Mutating a minibinder against a Flavobacterium PepSY-like protein

The target was a putative beta-lactamase-inhibitor-like, PepSY-like domain-containing protein from Flavobacterium: MKNLTLLFTLLTINLVIGQVQKQHVVEVPIEVSNAFEQAYPHKNVVWSSDFEGHNNQQLTYIAKFKVENREVAVHYDQAGHFELIEEALSLSGLKAAITKYIAKNYGTFKSTEAVKIIDSQNKTTYEVGITDNTYFFDLQFDDTGYFLQLIDKN

The starting design was a 66-residue minibinder: MIRSEERAQEIVKQLIEFAEQGPSSNRDPREIVEGFTNEDFAALREYLRENGFSIFWLRRLRRRRR

The two are predicted to dock like this:
């Protein structure tokens, strides 16, 4: 059994999560922090940054916080323009059209996580992470649950 | 299962090394998993999910290809 390894792993991961939370003041441009505070005042936010967009060339600032026990991530560009919001979804909360599509077309895959995304033009999509332990994909669906595209993560 | 345990120990070691660099490093946690096989990611992802870690951390462990 993995009791000793599990215990050490739990301890270490809690420490890493603590370090990430202490880094919530990553050097965030004032335009970004002001835009966030205006839209989401009084949130316990953890900041990160990443290169996203076409060819991963767009520097993006990501504000992570919780709303009523739901995880939320808000993305801004370097100038503080809102790009999108990701809201965590339970897998059991996915529309039936989505779960049927995955079962039919990716039956050997397991779903690992799901998000609802609302972009700067108020367009809603859903993304579901899937894996068969060999390949990893995000599947994207429109607001009615129709498949839009596969996003390769390999 | 033996391979999963040995890989968990290596992940733990790398996470400890990341944490010891402190907040001033601003290092991307994906550097910890650089070079991991897809099996390593599957084991780590499942462990993190079962233990209540943030789904946004899980989503960002691998870069997306357009």

The site took in the target's helical N-terminal stretch, several strands with their neighbouring loops, and its C-terminal end. All structures and binding changes here came from computation, not experiment. Each mutant was compared with the parent, meaning the best design up to that point.

Tyr47His with Ser54Lys gave a poorer predicted binder than the start. The mutations lay in the binder's third helix and the following loop. Neither design could be placed reliably on the target, so contacts offered no explanation.

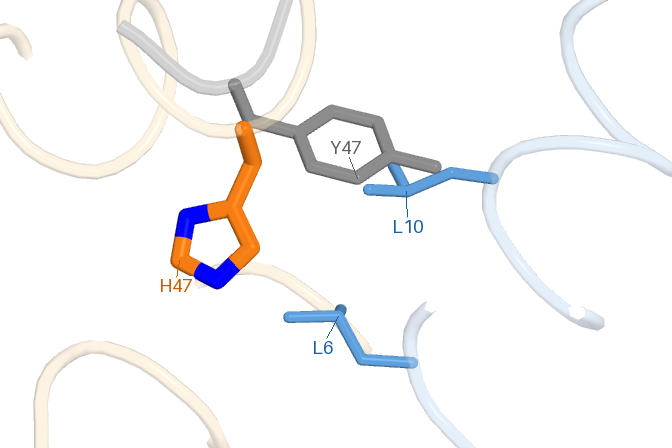
Tyr47His near target Leu6 and Leu10, with the old binder laid onto the new pose (old side chain gray, new orange, target residues blue). Only one of the repeated predictions is pictured each time, with dashes for its possible hydrogen bonds; the description keeps to bonds found in a majority of the models.

With Tyr47Leu and Arg62Lys, predicted affinity increased, and this mutant became the parent. A credible pose emerged, with Leu47 against target Leu10, a natural hydrophobic pairing. Lys62, in the binder's tail, lay against target Phe136 and Lys153 and hydrogen bonded to the latter's backbone. Either mutation could have been responsible.

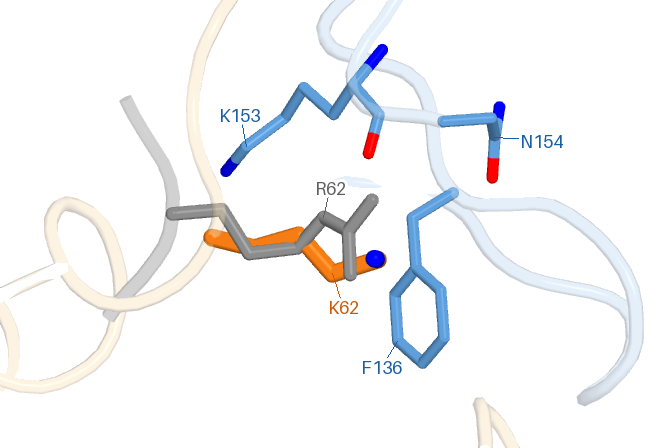
Arg62Lys with target Phe136, Lys153 and Asn154.

Glu20Trp plus Phe53Tyr was expected to be a weaker binder. Glu20, in the first helix, had made no consistent contact, while the loop residue Phe53 had rested on target Ile17, Gly18 and Gln21. An added hydroxyl may have suited that partly greasy patch poorly, but the mutant's pose was too uncertain to tell.

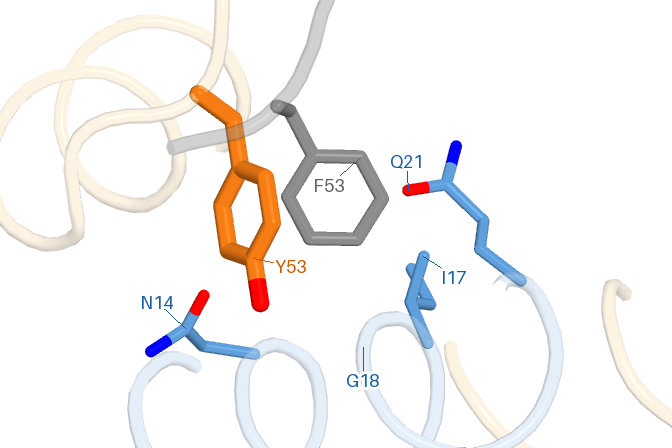
Phe53Tyr laid onto the parent's pose, near target Asn14, Ile17, Gly18 and Gln21.

The predicted effect of Arg30Gln and Arg63Gln was negative, and no dependable pose remained. Arg30, in the second helix, had formed a salt bridge with target Asp50, which neutral glutamine could not reproduce. That seemed the likelier cost, since Arg63 had only grazed the target.

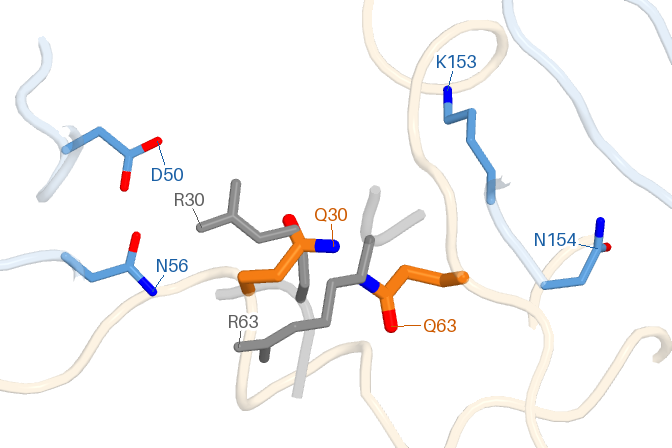
Arg63Gln and Arg30Gln laid onto the parent's pose, with target Asp50, Asn56, Lys153 and Asn154.

Ala19Ser with Arg65Lys left predicted affinity essentially unchanged, and the parent was kept. The pose shifted, and Ser19 only brushed target Val20, where alanine had packed. In the tail, Lys65 retained the hydrogen bonds to the backbones of target Asp152 and Asn154, suggesting that these did not depend on arginine.

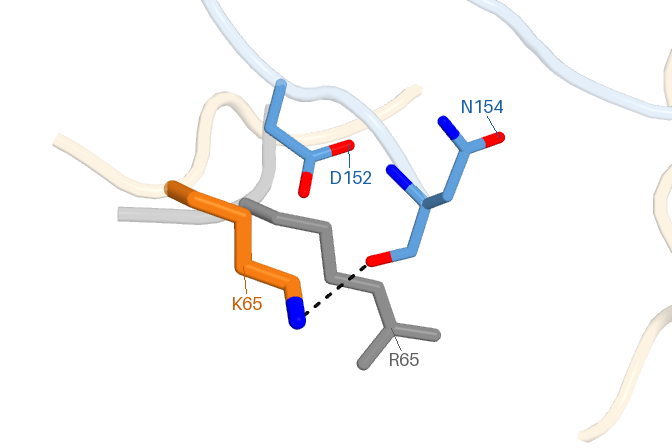
Arg65Lys with target Asp152 and Asn154.

Leu47His and Ile55Phe made a much poorer predicted binder, which could not be placed with confidence. Histidine put a polar ring where leucine had met target Leu10. Ile55, in the fourth helix, had packed on target Ala88 and bonded through its backbone to Glu71, and phenylalanine may have been too bulky there.

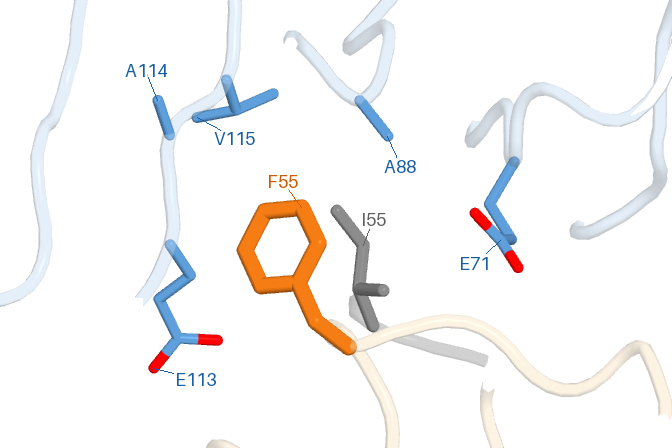
Ile55Phe with target Glu71, Ala88, Glu113, Ala114 and Val115.

Predicted affinity fell sharply with Phe53Met and Arg60Ala, and the pose became unreliable. Methionine kept position 53 hydrophobic. Alanine, however, removed a fourth-helix arginine that had both packed against target Asp50 and formed a salt bridge with it.

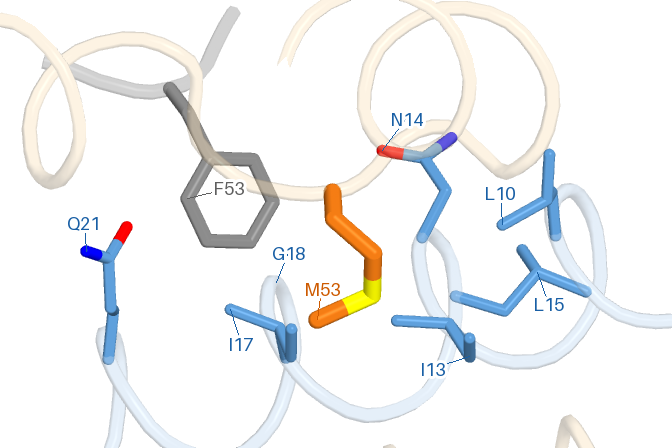
Phe53Met laid onto the parent's pose, near target Leu10, Ile13, Asn14, Ile17 and Gln21.

Phe53Met paired with Arg63Lys was expected to be a stronger binder and was carried forward. The flexible Met53 lay on target Ile17, Val20 and Gln21, while Lys63 made only glancing contacts. Binder Ile16, Trp57 and Arg59 also gained packing, though Ala19 lost some. Since methionine was acceptable here, Arg60Ala became the main suspect in the preceding mutant.

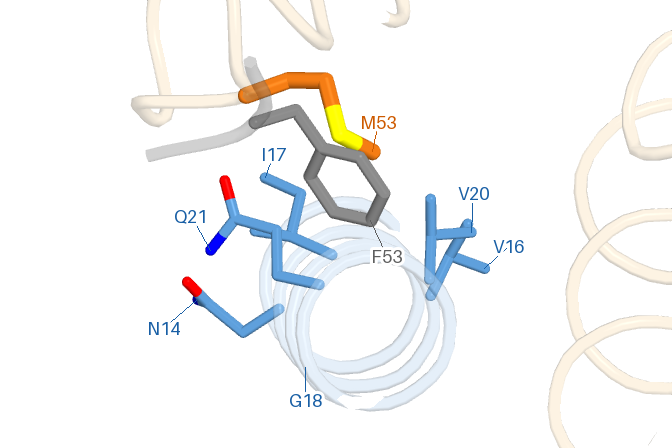
Phe53Met with target residues including Ile17, Val20 and Gln21.

For Arg30His, Ala42Leu and Arg64Asn, the predicted effect was strongly negative, with no trustworthy pose. The mutations removed Arg30's salt bridge to target Asp50 and Arg64's to target Glu127 and Asp138. They also enlarged a third-helix alanine that had sat against target Asn133. The blame could not be divided.

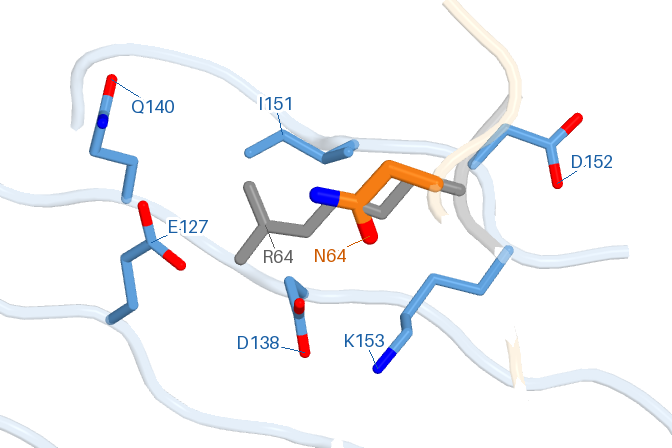
Arg64Asn with target residues including Glu127, Asp138, Ile151 and Lys153.

Ser24Val with Arg64Pro was expected to be a far weaker binder, again without a settled pose. Ser24, in the loop after the first helix, had only skimmed target Val25. Proline removed the tail's charge pairing at position 64, though branched valine might also have disturbed the loop.

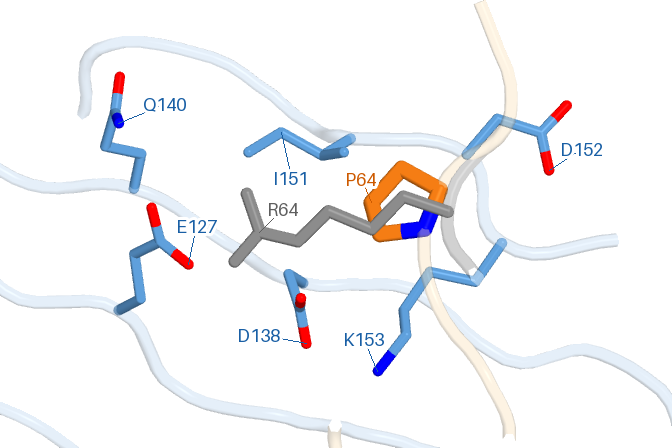
Arg64Pro with target residues including Glu127, Asp138 and Ile151.

Asn38Pro plus Arg64Met lowered predicted affinity steeply and left the placement uncertain. Asn38, in the third helix, had hydrogen bonded to target Asn154 and the backbone of Thr134, and packed on Thr134 and Phe136. Proline had no amide side chain for those bonds, and methionine had no charge to replace Arg64's.

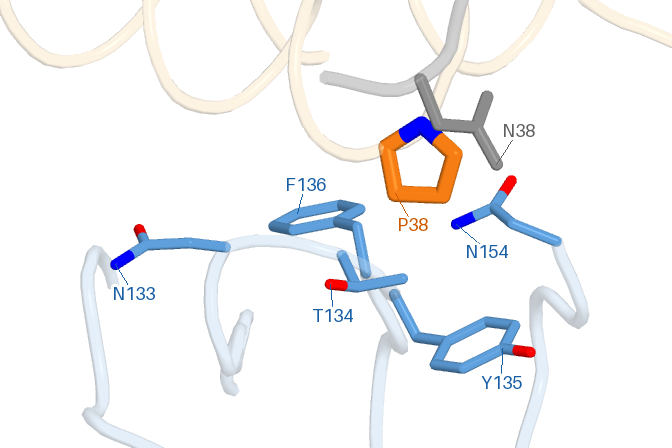
Asn38Pro with target Asn133, Thr134, Tyr135, Phe136 and Asn154.

Ser25Asp with Arg64Pro was a much poorer predicted binder. Asp25 found no lasting partner where serine had brushed target Gln23. Pro64 still packed on target Ile151 but lacked the salt bridges. Binder Phe56 lost its contact with target Glu87, and Arg59 those with Glu127 and Lys153, so the loosening seemed to reach the fourth helix.

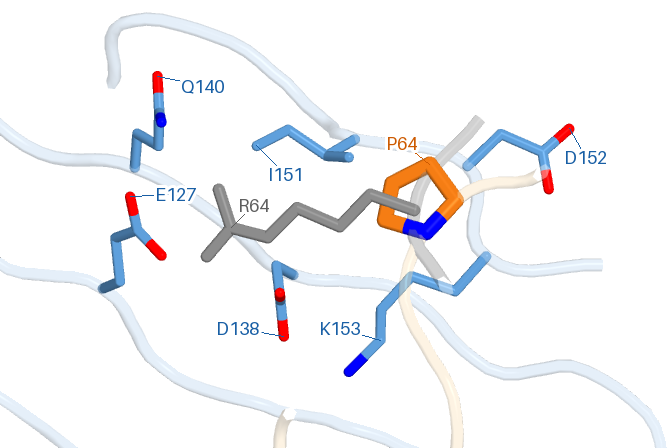
Arg64Pro with target residues including Glu127, Asp138, Ile151 and Lys153.

Pro23Tyr with Ser25Asp increased predicted affinity, giving a new parent. Pro23 had rested on target Lys22. In a shifted pose, Tyr23 packed on target Ser48 and Asp50 and made backbone hydrogen bonds with Ser48 and Ser49, while Asp25 met target Phe51. Replacing proline supplied a backbone NH and more freedom, which plausibly helped the loop pair with this strand, although some packing on the target's helix was lost.

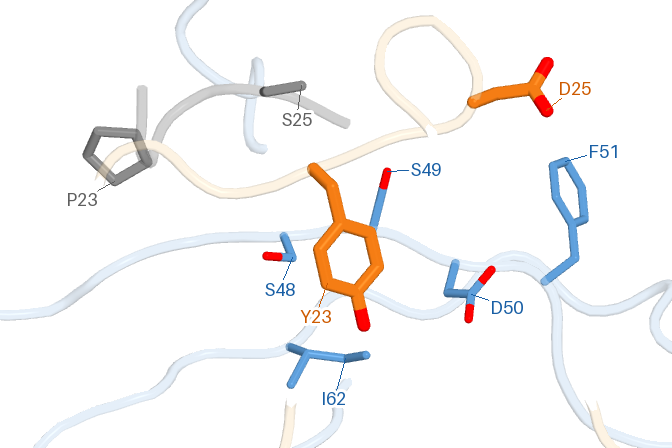
Pro23Tyr and Ser25Asp with target Ser48, Ser49, Asp50, Phe51 and Ile62, the old binder laid onto the new pose.

Gly22Pro and Lys62Arg had a large negative predicted effect. Arg62 kept lysine's packing on target Phe136 and Lys153 and added a hydrogen bond. Pro22, though, lost glycine's light contacts, and as the pose moved, Tyr23 lost its strand hydrogen bonds and Asp25 left target Phe51. A rigid proline probably distorted the loop.

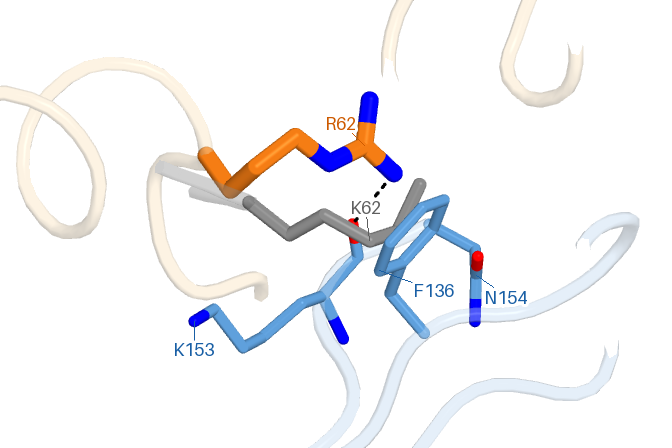
Lys62Arg with target Phe136, Lys153 and Asn154.

Pro29Leu, Trp57His and Arg64Pro together gave a better predicted binder, which replaced the parent. Position 29, in the second helix, made no consistent contact before or after. His57 only grazed target Lys64, where tryptophan had packed, and Pro64 kept Ile151 but gave up the salt bridges. The pose shifted, and Tyr23 left target Ser48 and Ser49. The gains lay in the first helix: Arg7 and Ala8 packed on target Leu11 and Leu10, and Glu20 formed a salt bridge with target Lys64. These may have compensated, so Arg64 was dispensable in this setting, though no single mutation could be credited.

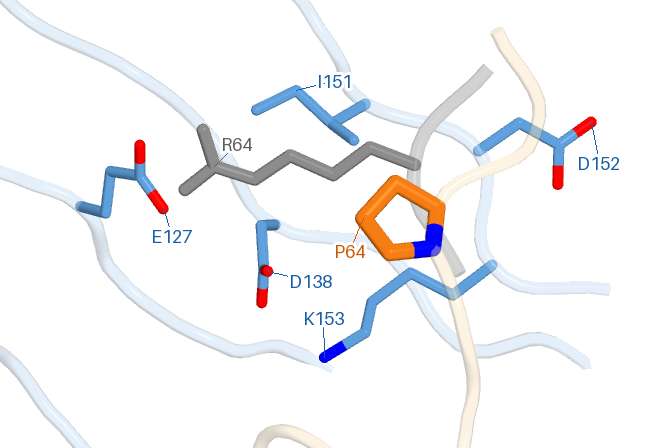
Arg64Pro with target Glu127, Asp138, Ile151, Asp152 and Lys153.

With Ser24Val and Glu46Asp, predicted affinity decreased greatly, and the binder took a different pose. Ser24's backbone hydrogen bond with target Ser49 disappeared, whereas position 46, in the third helix, had no regular contact in either design. Valine at 24 had now featured in two large predicted losses, hinting that it suited the loop badly.

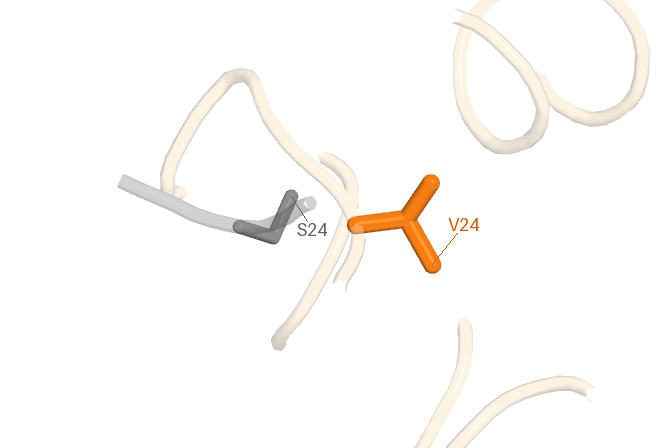
Ser24Val, with the old binder laid onto the new pose and no target residue near enough to draw.

The best design was therefore the Pro29Leu, Trp57His, Arg64Pro mutant, which also inherited Tyr47Leu, Arg62Lys, Phe53Met, Arg63Lys, Pro23Tyr and Ser25Asp. It was a far better predicted binder than the start, with a confidently modelled interface: MIRSEERAQEIVKQLIEFAEQGYSDNRDLREIVEGFTNEDFAALRELLRENGMSIFHLRRLKKPRR

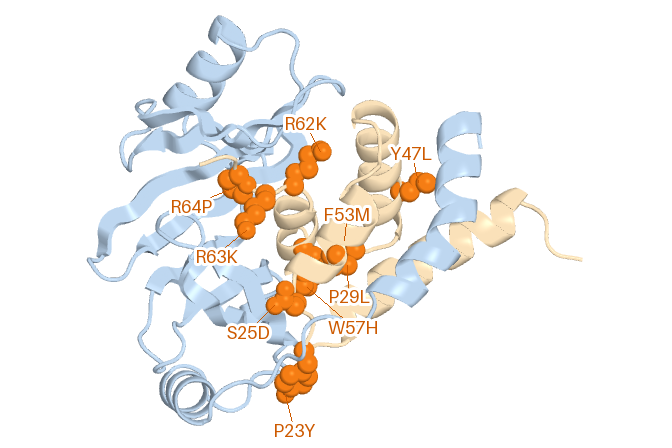
The final complex, with the target pale blue, the binder pale orange and the mutated side chains as orange spheres.

Overall, the predictions favored positive side chains facing the target's acidic residues. Binder Arg30 and Arg60 paired with Asp50, Arg59 with Glu86, Glu127 and Asp138, and Arg45 with Glu113. The target's greasy helix was met by hydrophobic binder residues, with Ala8, Ile11, Leu15, Ile32 and Phe36 covering Leu10, Ile13 and Ile17. Binder Ile55 and especially Phe56 packed on the strands around target Ala88. Leu47 and Met53 arrived in improved mutants but were not among the final contacts.

The predictions also favored backbone pairing of binder Tyr23, Ser24 and Asn26 with target Trp47 and Ser49, and of Arg65 with target Asp152, along with a hydrogen-bonding amide at binder position 38. They argued against removing the charge at 30 or 60, and against proline at 22 or 38, valine at 24, histidine at 47 and phenylalanine at 55. Every mutation came with at least one other, so each of these warnings remained an inference.